Fitting a minibinder to a charged face of a GNAT acetyltransferase

This site on an actinomycete GNAT family N-acetyltransferase poses a problem of mixed chemistry. Acidic side chains lie near arginines, so a charge that suits one neighbor may repel the next, while tryptophans and exposed loop backbone offer surfaces that call for a close fit. The binder is an 84-residue helical miniprotein. Nothing here was measured in an assay: all structures and effects on binding are model predictions.

Target sequence: MTLDLEFDLVPFASAQADLVSSWAPTAAEVRSWCARTEAPVPPDVIAQWSTAGDVEAFLLRDGDAPVAYGELWLDDEEGEVELARLLVAPDRRGQGVGRALTSLLADAARRHHPDLPTVCLRVLPENTAGHRAYEAAGFRFVDPDTEAAWNEGQSTQYRWMVQPKP

Starting binder: DEELAEREARYTDELRRSLPELYEQGVDEHEYRRAVRLFRRFAQAIAGGAFSSPDDLRAFADEIFDLLDDAAEQAERERRARER

Structure prediction before any mutation:
Amino acid sequence: MTLDLEFDLVPFASAQADLVSSWAPTAAEVRSWCARTEAPVPPDVIAQWSTAGDVEAFLLRDGDAPVAYGELWLDDEEGEVELARLLVAPDRRGQGVGRALTSLLADAARRHHPDLPTVCLRVLPENTAGHRAYEAAGFRFVDPDTEAAWNEGQSTQYRWMVQPKP
Amino acid sequence: DEELAEREARYTDELRRSLPELYEQGVDEHEYRRAVRLFRRFAQAIAGGAFSSPDDLRAFADEIFDLLDDAAEQAERERRARER
């Protein structure tokens, strides 16, 4: 609770795309972040993501310092908000920032989209740091039948998590 | 209806084959997610008996294929922009 209250979630602005691009300098980080193959992701690509009508992009700040980036992907027809493209600045990893980002994005999803009952995310099976951060934010892995259904047609086999309503 | 069911199977097979091709063209994950969700909704509509005529089925399938074509074009434009 106290850690989440020390951070501030604000809308992403395209002027910050250069900074966010710099947070994933390796191909492995880019793959985990956004499923692309080349690093870094160009800033104009990042800026363009938030122009989609079903995407809301945010920065997490510690004071005035941006420390993490994340998105909400909206799906009115499926009744869900997916937390996506979550990235923590390299020098802030392992410090609870990922948990704080995830918790605050989930709060924003419920506050801004109360008619979308499912709050979910996906994570690569090998991204164990992500698994721990999301579990600490109250997300739980879905059952195997749900996971198989949600993975149908996906490019890779993800682990899927949902956050139960508080 | 035997003719409707045969058309449903044909469209389903075509869509199932198209998704991996779209992904290999470098379509962004957000756009790919939309395509996967439309395929899933199409499969669910068939299973639930939602299509009463070949025209209804065709209209739904055409919308999905148009969306796949648009996503492929966007990926091509991004590739060209990076090469400049």
């Amino acid at each position: 609770m106290t850690l989440d209250l020390e951070f501030d979630l604000v809308p992403f602005a395209s002027a910050q795309a250069d900074l966010v691009s710099s947070w994933a300098p390796t191909a492995a980080e880019v793959r985990s972040w956004c499923a692309r193959t080349e690093a870094p992701v160009p800033p104009d690509v990042i800026a363009q993501w938030s122009t989609a009508g079903d995407v809301e992009a945010f920065l997490l700040r510690d004071g005035d310092a941006p420390v993490a980036y994340g998105e909400l992907w909206l799906d009115d027809e499926e009744g869900e908000v997916e937390l996506a493209r979550l990235l923590v600045a390299p020098d802030r990893r392992g410090q609870g920032v990922g948990r704080a980002l995830t918790s605050l994005l989930a709060d924003a999803a419920r506050r801004h989209h109360p008619d979308l009952p499912t709050v979910c995310l996906r994570v690569l099976p090998e991204n164990t740091a992500g698994h721990r951060a999301y579990e600490a934010a109250g997300f739980r892995f879905v059952d195997p039948d749900t996971e198989a259904a949600w993975n149908e047609g996906q490019s890779t086999q993800y682990r899927w998590m949902v956050q139960p309503k508080p | 209806d035997e003719e409707l069911a045969e058309r449903e199977a044909r469209y389903t097979d075509e869509l199932r084959r198209s998704l991996p091709e779209l992904y290999e063209q470098g379509v962004d994950e957000h756009e790919y997610r939309r395509a996967v969700r439309l395929f899933r909704r199409f499969a669910q509509a068939i299973a639930g008996g939602a299509f009463s005529s070949p025209d209804d089925l065709r209209a739904f399938a055409d919308e999905i294929f148009d969306l796949l074509d648009d996503a492929a074009e966007q990926a091509e434009r991004e590739r060209r922009a990076r090469e400049r």

The binder's second helix makes most of the starting contacts. Each trial applies swaps to the running best, initially this starting design, and is compared with it. Swaps always name binder residues.

Trial 1, H30Y/F39E/R40S, is strongly disfavored by the calculation. Binder H30 had hydrogen-bonded to target D54 and rested against V55 and W73, binder R40 had paired with target E78, and binder F39 had grazed target E152. The variant has no reliable pose, so the damage cannot be traced to one swap.

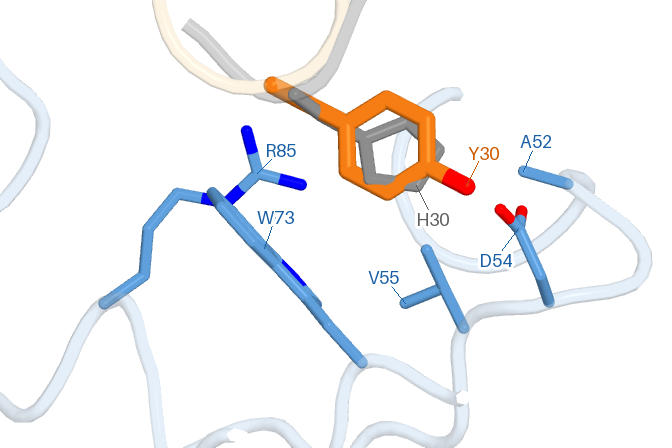
H30Y overlaid on the earlier pose near target D54, V55 and W73, with old side chains gray, new ones orange and target residues blue. These views use one predicted model apiece and draw its polar contacts as dashes; the text goes by what most predictions agree on, which may be fewer bonds.

In trial 2, the calculation heavily disfavors H30L/V36H/R82Q, again finding no convincing placement. Leucine cannot make the histidine's hydrogen bond, and a histidine at binder position 36 may crowd target G153, where valine sat. Any relief from removing binder R82, near the like-charged target R36, is not enough.

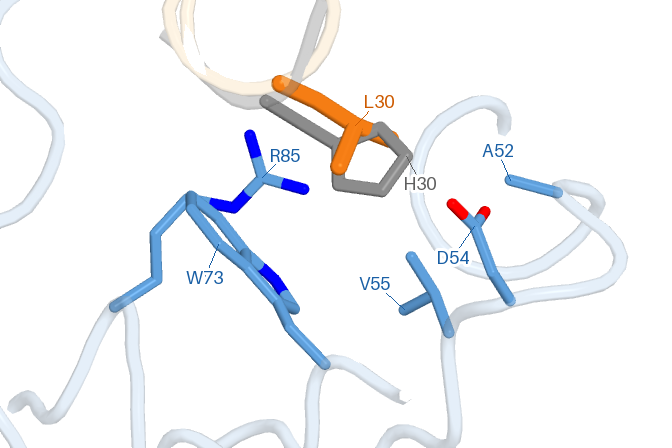
H30L beside target D54, V55 and W73.

Trial 3 brings Y23Q/H30N/R33W, which is also disfavored by a wide margin. Its pose is uncertain. The swaps disturb binder Y23's contact with target S155, replace the histidine again, and remove the charge that paired binder R33 with target E80 and E82. Any of these could matter.

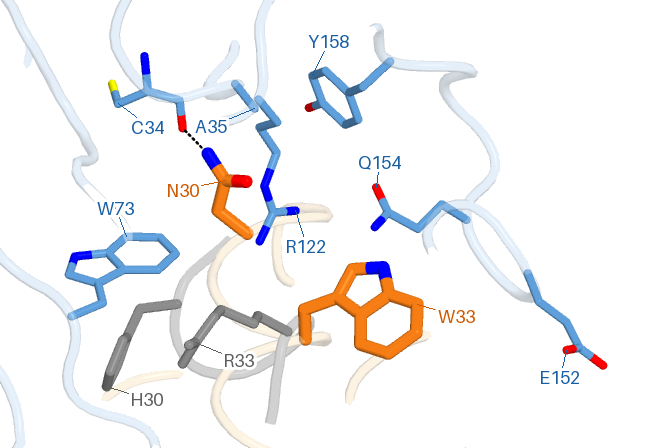
R33W and H30N, with target W73, R122 and Q154 among the residues drawn.

Trial 4 makes the single swap E29Y, and the calculation disfavors it. The glutamate had a salt bridge to target R122, a hydrogen bond to Y158 and contact with A35. Tyrosine spreads over target C34, A35, W73, R122 and Y158, but offers R122 a neutral hydrogen bond. Binder D28 also loses its bridge to target R36. Broader contact apparently does not repay the lost charge pairing.

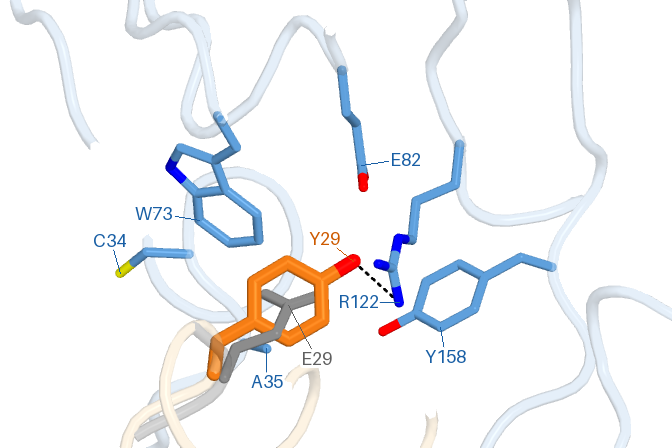
E29Y among target C34, A35, W73, R122 and Y158.

Y32E/R34M/R37K, trial 5, is sharply disfavored. Binder Y32 had lain along target Q154 and S155, hydrogen-bonding to the G153 backbone, while binder R37 bridged the acidic D75, E80 and E82. Binder R34 only brushed target D54. Losing the ring, or arginine's ability to reach several acids at once, could be costly, but no dependable pose emerges to settle it.

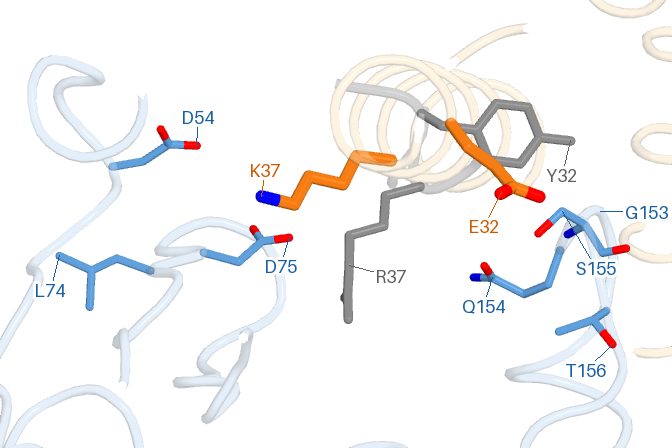
R37K and Y32E overlaid on the earlier pose, near target D75, G153, Q154 and S155.

Trial 6, E29D, is favored by the calculation and becomes the running best. The shorter acid keeps the target R122 salt bridge and A35 contact, gives up the Y158 hydrogen bond and now touches W73. Binder R33 and V36 gain contact with target W160 and Q154, respectively. Taken with the tyrosine result, this suggests that a compact negative charge lets the helix seat better.

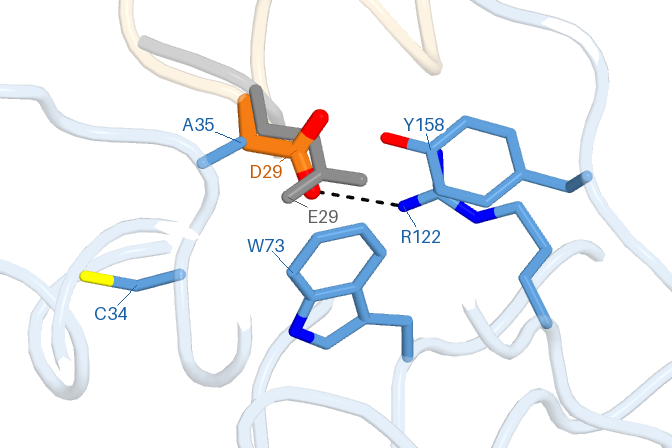
E29D with target A35, W73, R122 and Y158.

In trial 7, R16K leaves the prediction essentially unchanged. The arginine only skimmed target E152, and lysine makes no lasting contact, so there was probably little to lose.

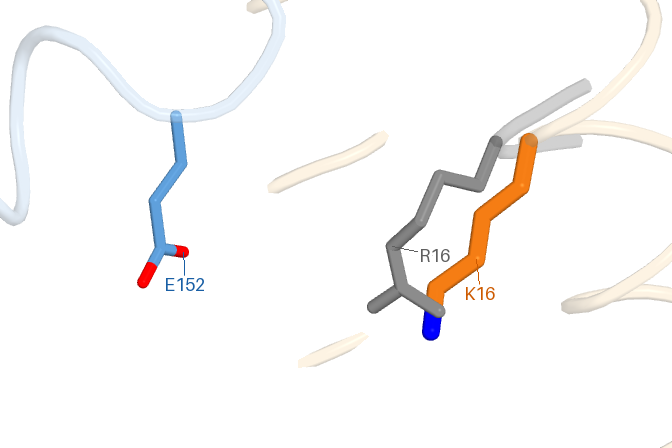
R16K near target E152.

The calculation disfavors trial 8, L4I/L19V/P54V. Binder positions 4 and 54 stay clear of the target before and after. At position 19, leucine rested on target G153, which the shorter valine hardly reaches. That is a possible cost, though effects within the binder's own helices cannot be excluded.

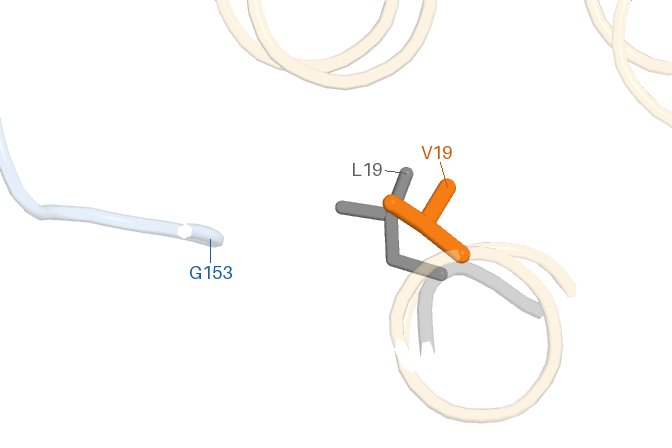
L19V near target G153.

Trial 9 takes P54V alone, and it is neither favored nor disfavored. Neither side chain holds a target contact, which points to the other swaps, or the combination, as the trouble in trial 8.

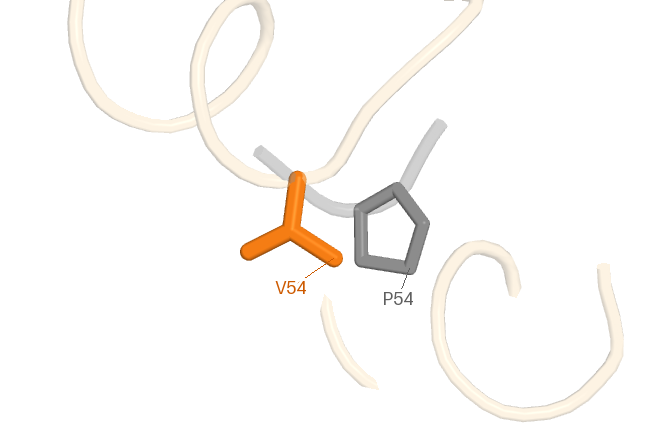
P54V, with no target residue close enough to draw.

Trial 10, L19V/L22A, is strongly disfavored. The model can no longer place the binder with confidence. Binder L19 had met target G153, whereas L22 had no stable target contact. Trimming both leucines may weaken the packing that positions the first helix.

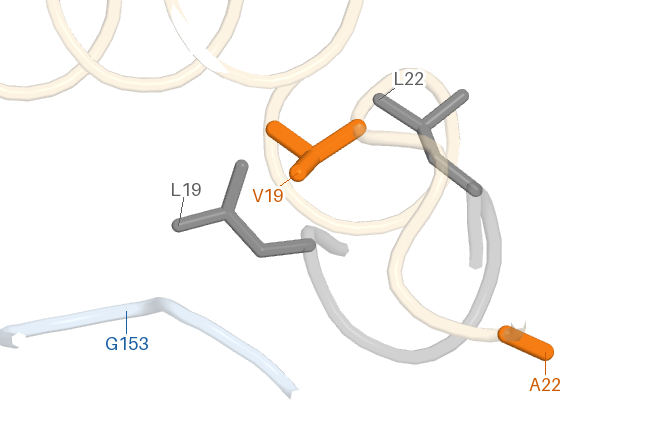
L19V and L22A, with target G153.

With P20A in trial 11, the calculation disfavors the variant. Neither proline nor alanine steadily touches the target, yet binder D29 switches from target R122 to R85, and binder R33 leaves target W160. Proline restricts the backbone, so its removal may shift the interface from a distance.

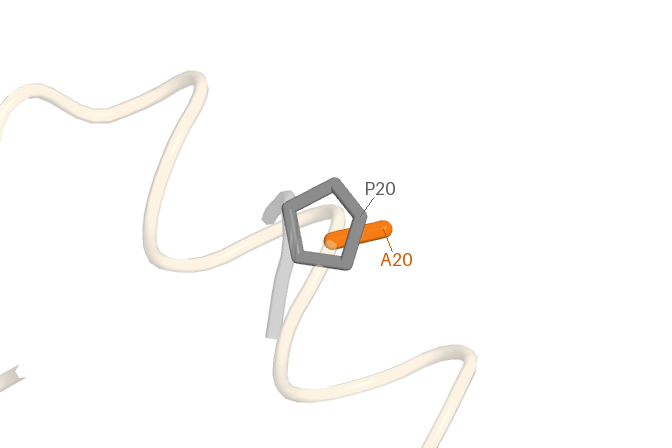
P20A, with no target residue within drawing range.

Trial 12 combines D28A/H30L/R82F and is heavily disfavored, leaving no trustworthy pose. Alanine cannot reproduce binder D28's salt bridges to target R36 and R85 or its hydrogen bond to W49. Binder R82, which sat near target R36 and paired with E38, loses its charge. Every variant lacking binder H30 has fared badly, though always with other swaps present.

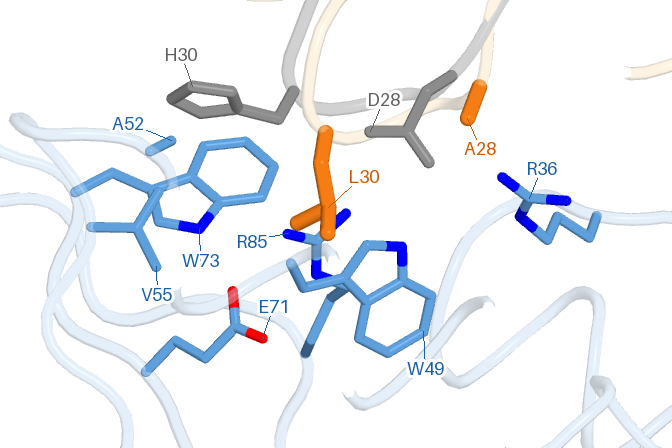
H30L and D28A overlaid on the earlier pose, near target R36, W49, W73 and R85.

R33E, in trial 13, comes out about level with the running best. Arginine had paired with target E80 and E82 and touched W160, but sat close to the positive R122. Glutamate reverses the bargain, pairing with R122 and hydrogen-bonding to Q154 while facing the negative E82. Both touch target W73. Binder D29 meanwhile trades target R122 for R85. Either charge seems to meet both a partner and an opponent here.

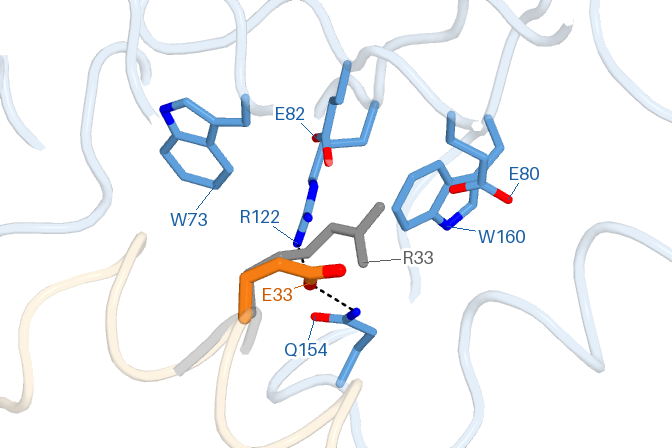
R33E among target W73, E80, E82, R122 and Q154.

The calculation favors trial 14, A9L/R33Q/A43L, which becomes the running best. Neutral binder Q33 gives up arginine's salt bridges, lies against target W73 and R122, and hydrogen-bonds to Q154 without charge repulsion. Binder L43 reaches target E152, which alanine did not, while position 9 stays off the interface. The design improves despite losing bridges from binder D28 to target R36 and binder R82 to target E38, but no single swap can claim the credit.

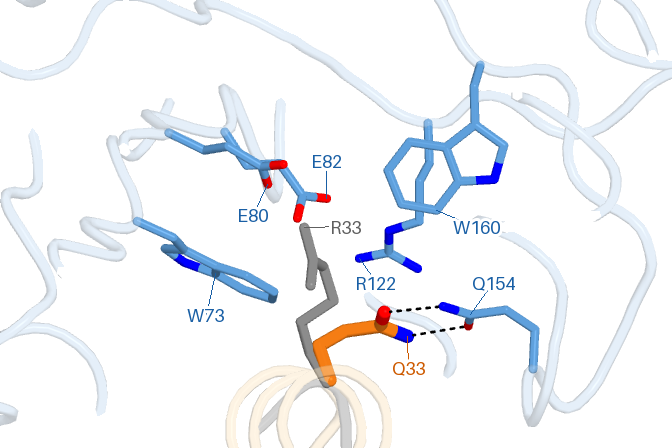
R33Q among target W73, E80, E82, R122 and Q154.

Trial 15, L19V/R34K, is favored and is carried forward in turn. Lysine keeps the salt bridge that binder R34 by now makes with target D54. Valine settles on target G153, which leucine was only grazing in this background. Binder P20 joins it there and binder Y23 reaches target A35, while binder V36 leaves G153. The first helix seems to have reseated. L19V also appeared in disfavored variants, so its value may depend on its company.

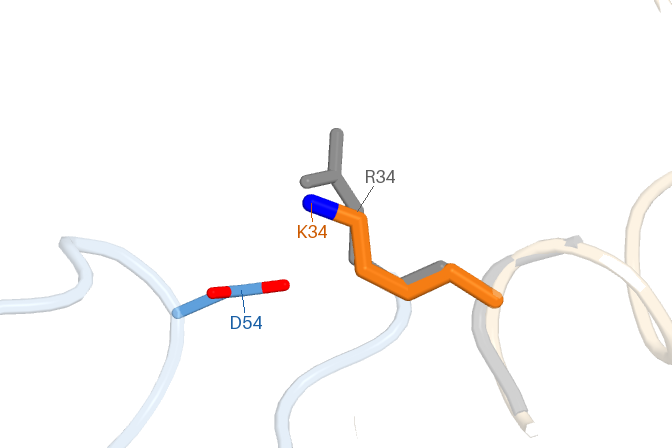
R34K beside target D54.

In trial 16, F39D is strongly disfavored by the calculation. Phenylalanine had come to cover target E152 and G153, and aspartate holds neither. Binder V19 and P20 also leave G153, and binder R16 loses a salt bridge it had formed with E152. The ring probably supports this whole patch, whereas a small acid offers little surface and may be repelled by E152.

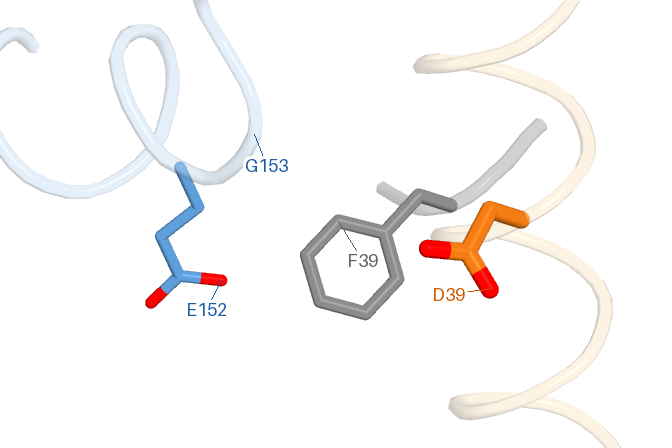
F39D beside target E152 and G153.

Trial 17 revisits P20A, and the calculation disfavors it. This time the proline was touching target G153, and alanine does not. Binder V19, Y23 and Y32 lose contacts with target G153, A35 and Q154, respectively, though binder V36 regains G153. As in trial 11, the reach of the effect suggests that proline helps set the backbone's shape.

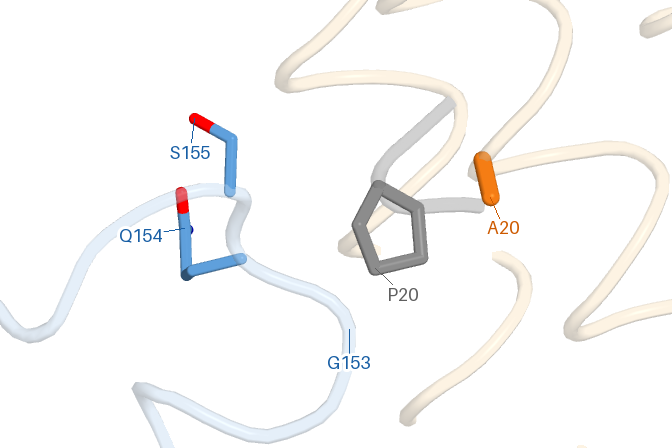
P20A near target G153, Q154 and S155.

The best design overall is that of trial 15, carrying A9L/L19V/E29D/R33Q/R34K/A43L. The calculation favors it greatly over the start and is confident of its interface.

Final binder: DEELAERELRYTDELRRSVPELYEQGVDDHEYQKAVRLFRRFLQAIAGGAFSSPDDLRAFADEIFDLLDDAAEQAERERRARER

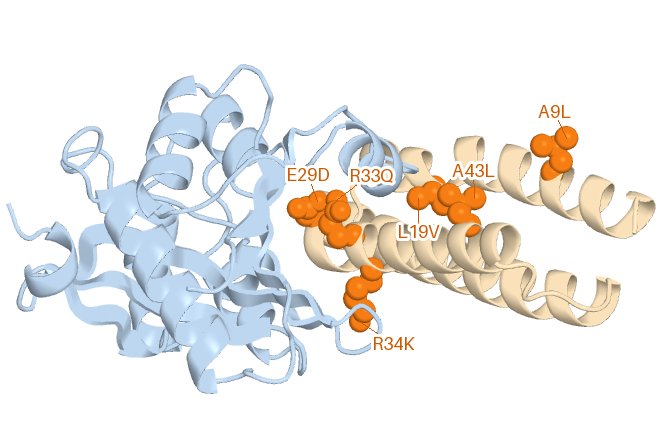
The final complex, with the target pale blue, the binder pale orange and side chains that differ from the start as orange spheres.

On this target, the predictions favor charges matched to their immediate neighbors. Single swaps support a short acid at binder position 29, facing target R122. The best design also sets binder D28 against target R85 and W49, K34 against target D54, and R37, R40 and R41 against the target acids from D75 to E82. Binder H30 fits against target D54, V55 and W73. These look worth keeping, although none was changed alone. At binder position 33, between opposite charges, neither sign has an advantage, and neutral glutamine is part of a favored combination.

Along the target loop from E152 to S155, the predictions favor close packing by binder P20 and F39, accompanied by V19, Y23, Y32, V36 and L43. They argue against an acid at binder position 39, alanine at 20, a bulky neutral ring at 29, and shortening the leucines at 19 and 22 together.